Interviewer: The target is the bacterial ribonuclease VapC: MILVDTSVWIDHFRHSEPLLAEALVRQEVVMHPMVIGELATGNLRDRAQTLSDLRSLPPASEASFGEGLHFLESRKLHGKGLGWIDIQLLASAVLGSFRLWSSDKRLRDAAKALDVAFEPKRTS

The starting nanobody, numbered sequentially along its chain, is: EVQLVESGGGLVQTGDSLRLSCAASGSLAGALLLAWFRQAPGKQRELVARVDIYGEETYADFAKVRFTISRDTAKQTVYLQMSSLRPEDTAVYYCAVLLGLKVYWGQGTQVTVSS

Predicted starting complex, target first:
């Protein structure tokens, strides 16, 4: 199961990402509500339908606020240019044994250090 | 909403060829992915072949030499040409189409390969 970050969704909406398209067909994609929230703050083509479709994807495991803060502290993730949503996605990937897919270098590096990074076939 | 109907399956002998067809009830223009999957009894559904919106084709290892995916945009149809069929190719074959974020599946067509 693959947890897909906002950066990859944005890339896909601009220019279809064939690996994401295949993962969607295989039903291997999980959705985090923080990613829906970030996408919703932007301009979405066919907004109502797109949001409805995003909400219909299998839900990712979610850390509580307290679990997220504990995760941030115990893994020493502060001071690395990671935002709160990044911490929530990393915690989700660890909790649910997901692979986190991001095109953001800082989030990708953190996911790799935690052994939860999704490595597209052409790079791994 | 798109409906997909597979056809062209049947009972054949080892070494035979078959062409599967997947007819769509609507336009496949803008489809992000067109794919064939198969499922043998008691096994998980597995990818056979896919073609993306850029025309790039990907095949499972068992299909690379023997199977070809294609499309006819005028007829809104996806094909799977299967050659040199083997008993292990016996399965229900499903067509799948990704339009936007929604996946559409056909009902499947049975392919049975006897020795």
């Amino acid at each position: 199961m693959i947890l897909v970050d906002t950066s990859v969704w944005i890339d896909h909406f601009r220019h279809s990402e064939p690996l994401l398209a295949e993962a969607l067909v295989r039903q291997e994609v999980v959705m985090h509500p923080m990613v829906i929230g970030e996408l919703a703050t932007g301009n979405l083509r066919d907004r109502a339908q797109t949001l409805s479709d995003l909400r219909s994807l299998p839900p990712a495991s979610e850390a509580s606020f307290g679990e997220g803060l504990h995760f941030l502290e115990s893994r020493k993730l502060h001071g690395k240019g990671l935002g709160w949503i990044d911490i929530q996605l990393l915690a989700s990937a660890v909790l649910g044994s997901f692979r986190l897919w991001s095109s953001d270098k800082r989030l990708r590096d953190a996911a790799k250090a935690l052994d939860v990074a999704f490595e597209p076939k052409r790079t791994s | 909403e798109v409906q997909l109907v597979e056809s062209g399956g049947g009972l054949v002998q080892t070494g035979d060829s078959l062409r599967l067809s997947c007819a769509a009830s609507g336009s496949l223009a803008g489809a992000l992915l067109l794919a064939w999957f198969r499922q043998a009894p008691g096994k998980q559904r597995e990818l056979v072949a896919r073609v993306d919106i850029y025309g790039e084709e990907t095949y499972a290892d068992f299909a690379k030499v023997r199977f070809t995916i294609s499309r006819d945009t005028a007829k809104q149809t996806v094909y799977l040409q299967m050659s040199s069929l083997r008993p292990e190719d016996t399965a229900v074959y499903y067509c799948a189409v990704l339009l936007g974020l929604k996946v559409y599946w056909g009902q499947g067509t049975q392919v049975t390969v006897s020795s």

Designer: Every structure and outcome here comes from computed predictions of the interface, not from measurements.

Interviewer: The first trial is Y54→N, in the binder's CDR2. What does the tyrosine touch?

Designer: It lies against target S16 and P18 and hydrogen-bonds to the S16 backbone. The edit is expected to reduce affinity sharply. No reliable pose emerges, perhaps because asparagine lacks the ring's reach and surface.

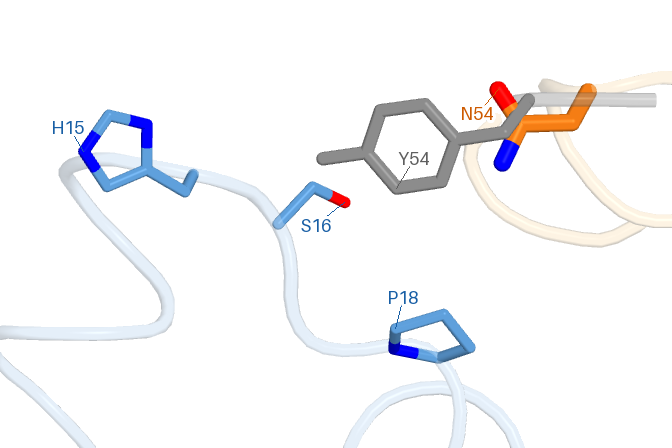
Y54→N beside target H15, S16 and P18, with the old side chain gray, the new one orange and target residues blue. Throughout, dashed lines are the polar contacts of just the one model drawn; the text counts only contacts that most of the models share.

Interviewer: What about I53→P/Y54→W?

Designer: Binder I53 only grazes target S16, next to the tyrosine's contacts. A large drop in affinity is expected, and the placement becomes uncertain. Proline may constrain the loop, or tryptophan may fit poorly.

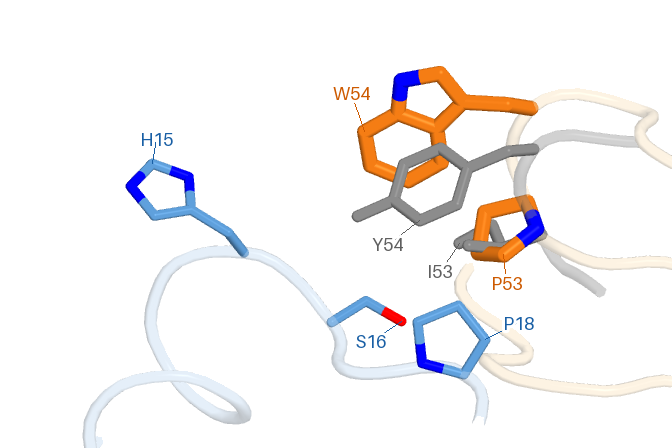
I53→P/Y54→W near target H15, S16 and P18.

Interviewer: And L101→F, in CDR3?

Designer: The leucine nestles against target W9, D53 and L54. Phenylalanine is expected to reduce affinity greatly, with no dependable binding mode. It is also hydrophobic, so its larger, flat shape is the likely problem.

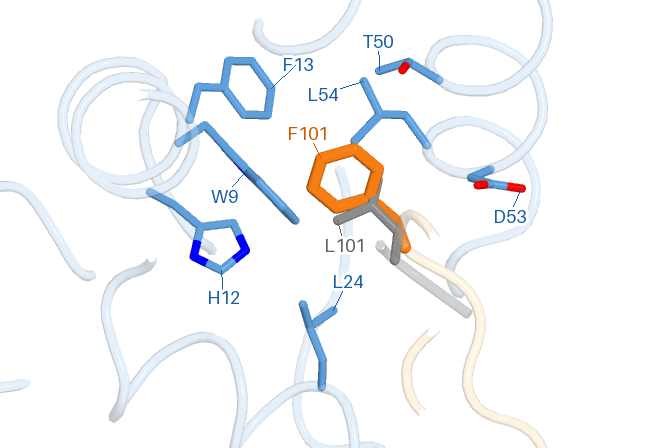
L101→F among target W9, F13, D53 and L54.

Interviewer: How does V103→W fare?

Designer: This CDR3 valine rests on target V25. Expected affinity falls steeply. The model cannot place the binder with confidence, which suggests too little room for tryptophan.

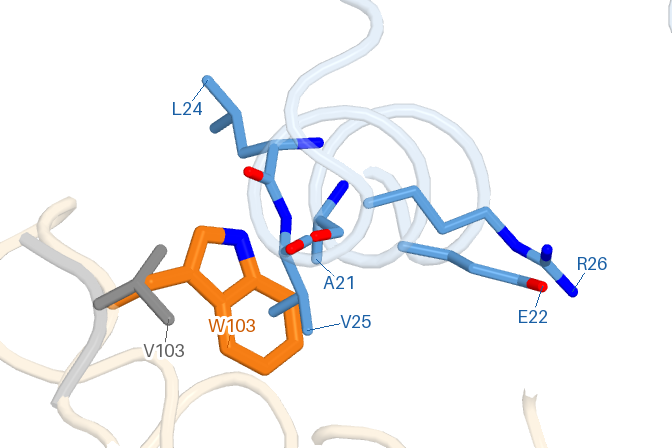
V103→W laid onto the earlier design's pose, near target L24, V25 and R26.

Interviewer: Next is L32→Q/T58→N.

Designer: Binder L32, in CDR1, brushes target H12, S16 and A21, while T58, in CDR2, has no lasting contact. The pair is expected to enhance affinity and becomes the parent sequence. Q32 hydrogen-bonds to target S16, and N58 just reaches target T123. An amide plausibly suits that polar serine better than leucine does, though the edits arrive together.

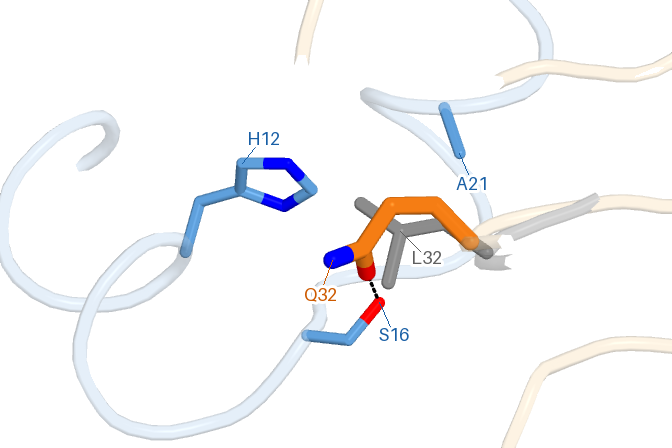
L32→Q beside target H12, S16 and A21.

Interviewer: What if that asparagine changes again, N58→I?

Designer: It has only the faint contact with target T123. Affinity is expected to stay about the same, so the parent sequence stands. I58 makes no steady contact, while binder Y54 picks up target P18 and L101 picks up F13. Position 58 seems to matter little, which points toward Q32 for the earlier gain.

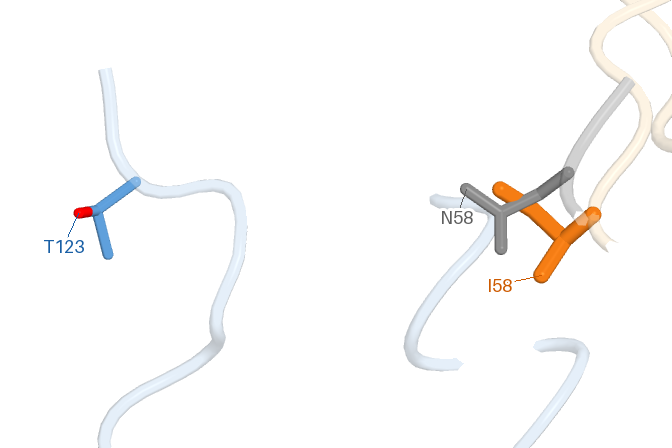
N58→I with target T123.

Interviewer: And Y54→F/L101→I?

Designer: Y54 bonds to and leans on target S16, and L101 meets target W9, D53 and L54. These edits are expected to reduce affinity severely, leaving no credible pose. One removes a hydroxyl and the other moves a branch toward the backbone, and either could spoil a close fit.

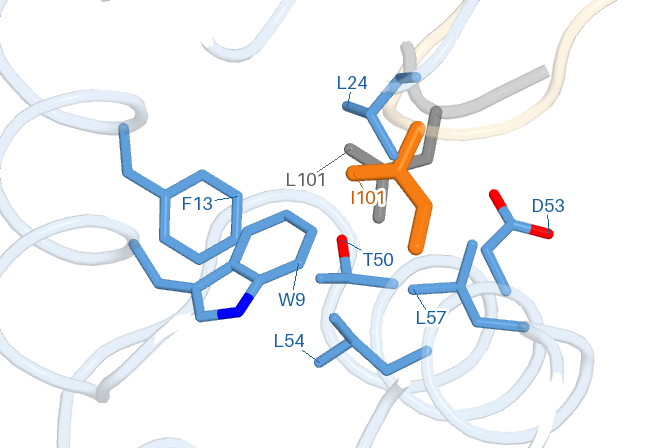
L101→I among target W9, L24, D53 and L54.

Interviewer: What happens with L98→A/V103→S, both in CDR3?

Designer: L98 covers target A21 and L24, and V103 sits on target V25. The expected result is reduced affinity. A98 keeps A21 but loses L24, and S103 still touches V25. Elsewhere, binder L101 gains target F13 and framework W105 bonds to the V25 backbone, but Q32 loses its bond to S16. The lost contacts may outweigh the new ones.

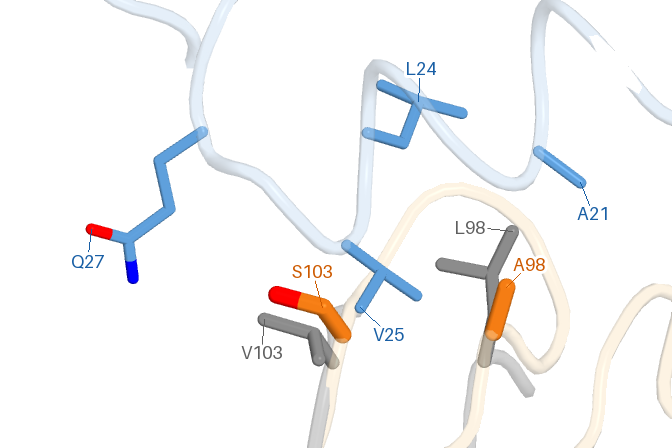
L98→A/V103→S near target A21, L24 and V25.

Interviewer: How about Y54→W/L98→M?

Designer: The tyrosine holds target S16, and the leucine contacts target A21 and L24. Much weaker affinity is expected. No trustworthy pose forms, so the contacts cannot show whether the bigger ring or the flexible methionine is responsible.

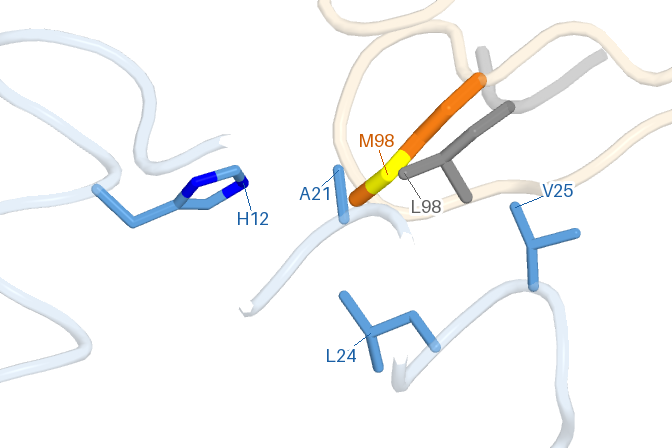
L98→M near target H12, A21, L24 and V25.

Interviewer: And Y54→H alone?

Designer: Again the tyrosine's packing and backbone bond at target S16 are at stake. Histidine is expected to reduce affinity. It bonds to the backbone of target H15 instead and loses the S16 contacts, so a smaller polar ring appears to be only a partial substitute.

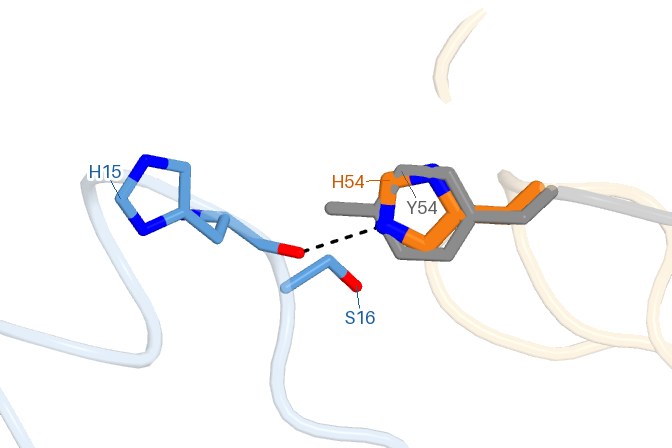
Y54→H beside target H15 and S16.

Interviewer: What does R50→E/V103→K do?

Designer: Binder R50, in CDR2, lies against target E22 and forms a salt bridge with it, while V103 touches target V25. Together the edits are expected to reduce affinity drastically, and the pose is unresolved. Glutamate would face a like charge, and lysine would put a long, charged chain beside a hydrophobic residue. Both could contribute.

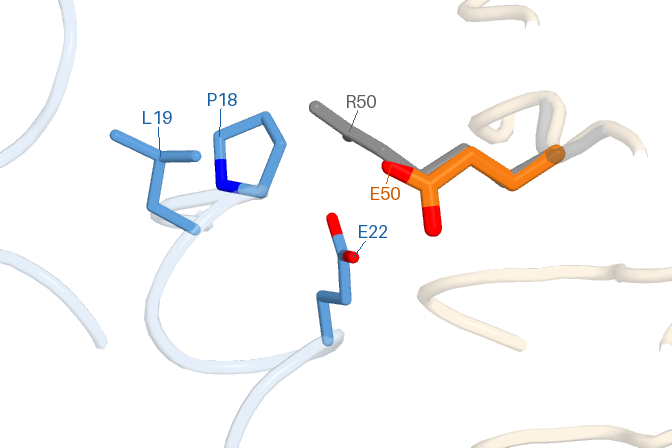
R50→E laid onto the earlier design's pose, near target P18, L19 and E22.

Interviewer: Then D52→Y/Y54→E?

Designer: In CDR2, D52 contacts target P18 and Y54 engages target S16. A major loss of affinity is expected, with no settled pose. A ring at 52 may crowd P18, while glutamate gives up the aromatic surface at 54.

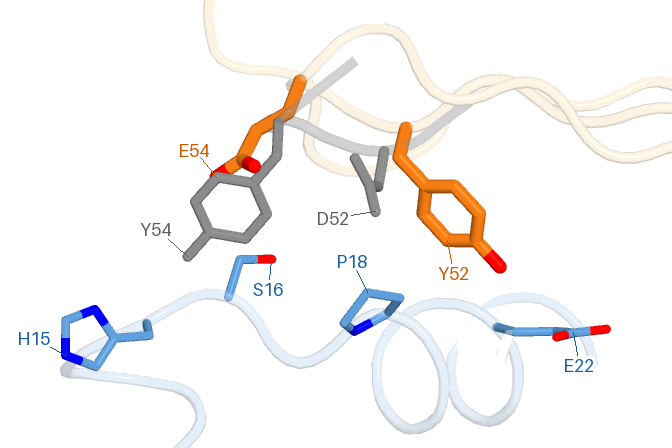
D52→Y/Y54→E near target H15, S16, P18 and E22.

Interviewer: What about Y54→L?

Designer: Tyrosine supplies both packing and a hydrogen bond at target S16. With leucine, lower affinity is expected. L54 has no persistent target contact, suggesting that hydrophobicity alone is not enough at this polar loop.

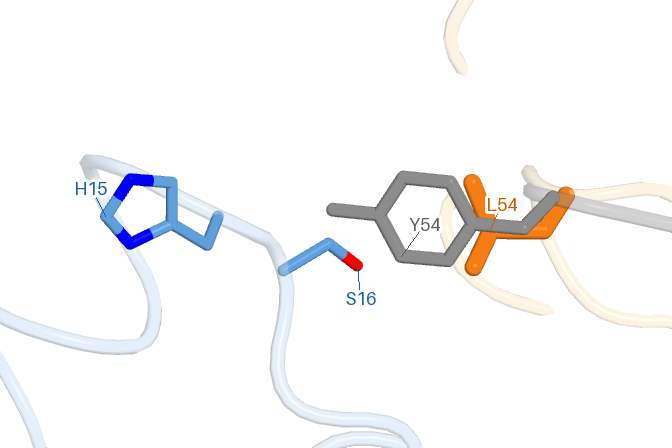
Y54→L beside target H15 and S16.

Interviewer: And Q32→T/L33→A, in CDR1?

Designer: Q32 bonds to target S16, and L33 presses on target A21 and E22. The pair is expected to reduce affinity heavily, and no convincing complex appears. Both side chains get shorter, so threonine may fall short of the serine and alanine may leave a gap against the helix.

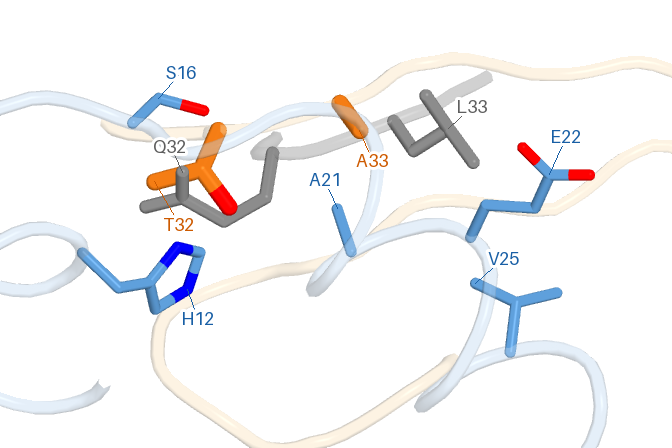
Q32→T/L33→A near target S16, A21, E22 and V25.

Interviewer: How does D52→E/Y54→F turn out?

Designer: The aspartate sits against target P18 and the tyrosine against target S16. Expected affinity is far lower, without a reliable pose. Losing the hydroxyl may cost the backbone bond, but the longer acid could also interfere.

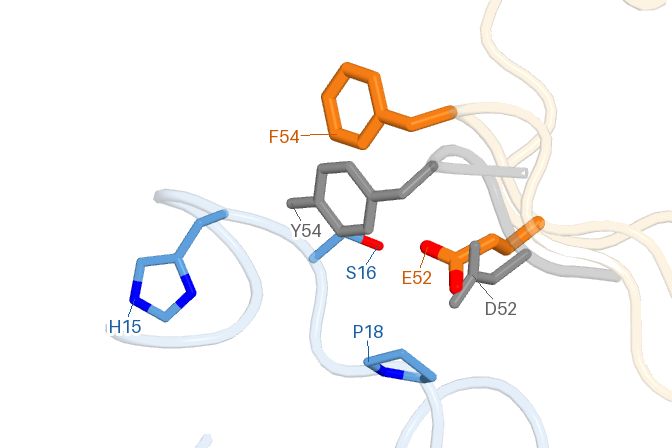
D52→E/Y54→F near target H15, S16 and P18.

Interviewer: And V103→G?

Designer: The valine lies on target V25. Glycine is expected to enhance affinity greatly, and the edit joins the parent sequence. G103 hardly touches V25, but binder W105 gains a hydrogen bond to that residue's backbone. Removing the side chain may let the neighboring framework settle closer. That fits the losses with tryptophan and lysine here. The serine variant gains the same bond, and its decline might come from the accompanying L98→A.

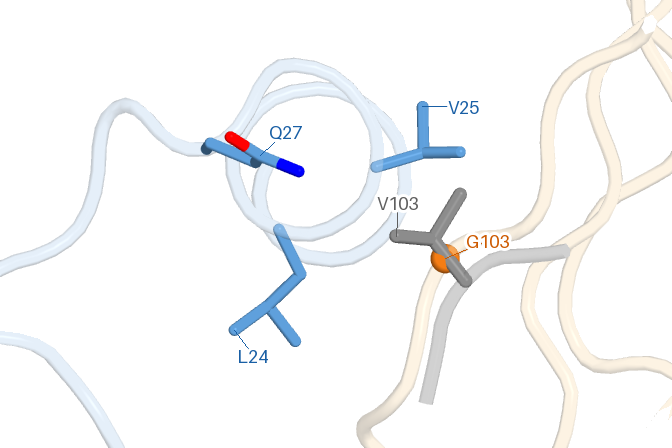
V103→G near target L24, V25 and Q27.

Interviewer: Which design is best overall?

Designer: The one carrying L32→Q/T58→N/V103→G, which has a confidently modelled interface and is expected to have much higher affinity than the start: EVQLVESGGGLVQTGDSLRLSCAASGSLAGAQLLAWFRQAPGKQRELVARVDIYGEENYADFAKVRFTISRDTAKQTVYLQMSSLRPEDTAVYYCAVLLGLKGYWGQGTQVTVSS

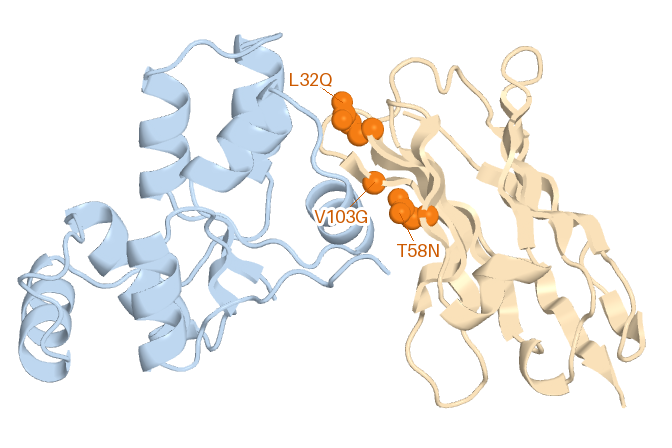
The final complex, with the target pale blue, the binder pale orange and side chains that differ from the start as orange spheres.

Interviewer: What does this target want from a binder?

Designer: At the target's H15 and S16 loop, the predictions favor hydrogen-bonding side chains with reach: glutamine at binder position 32 and tyrosine at 54. On the helical surface they favor leucines, with L33 against target A21, E22 and V25, L98 against A21 and L24, and L101 against W9, D53 and L54. They also favor a positive charge, R50, opposite target E22, though the support for 32, 33, 50 and 98 comes from paired edits.

The framework takes part too. Binder F37 and L47 contact target E22, F37 also meets V25 and R26, R45 makes a backbone hydrogen bond with R26, and W105 packs against and bonds to V25. Glycine is favored at nearby position 103, while 58 appears tolerant. The predictions argue against bulk at 103, phenylalanine at 101, replacing Y54, and probably against shortening the contacting leucines or placing an acid opposite E22.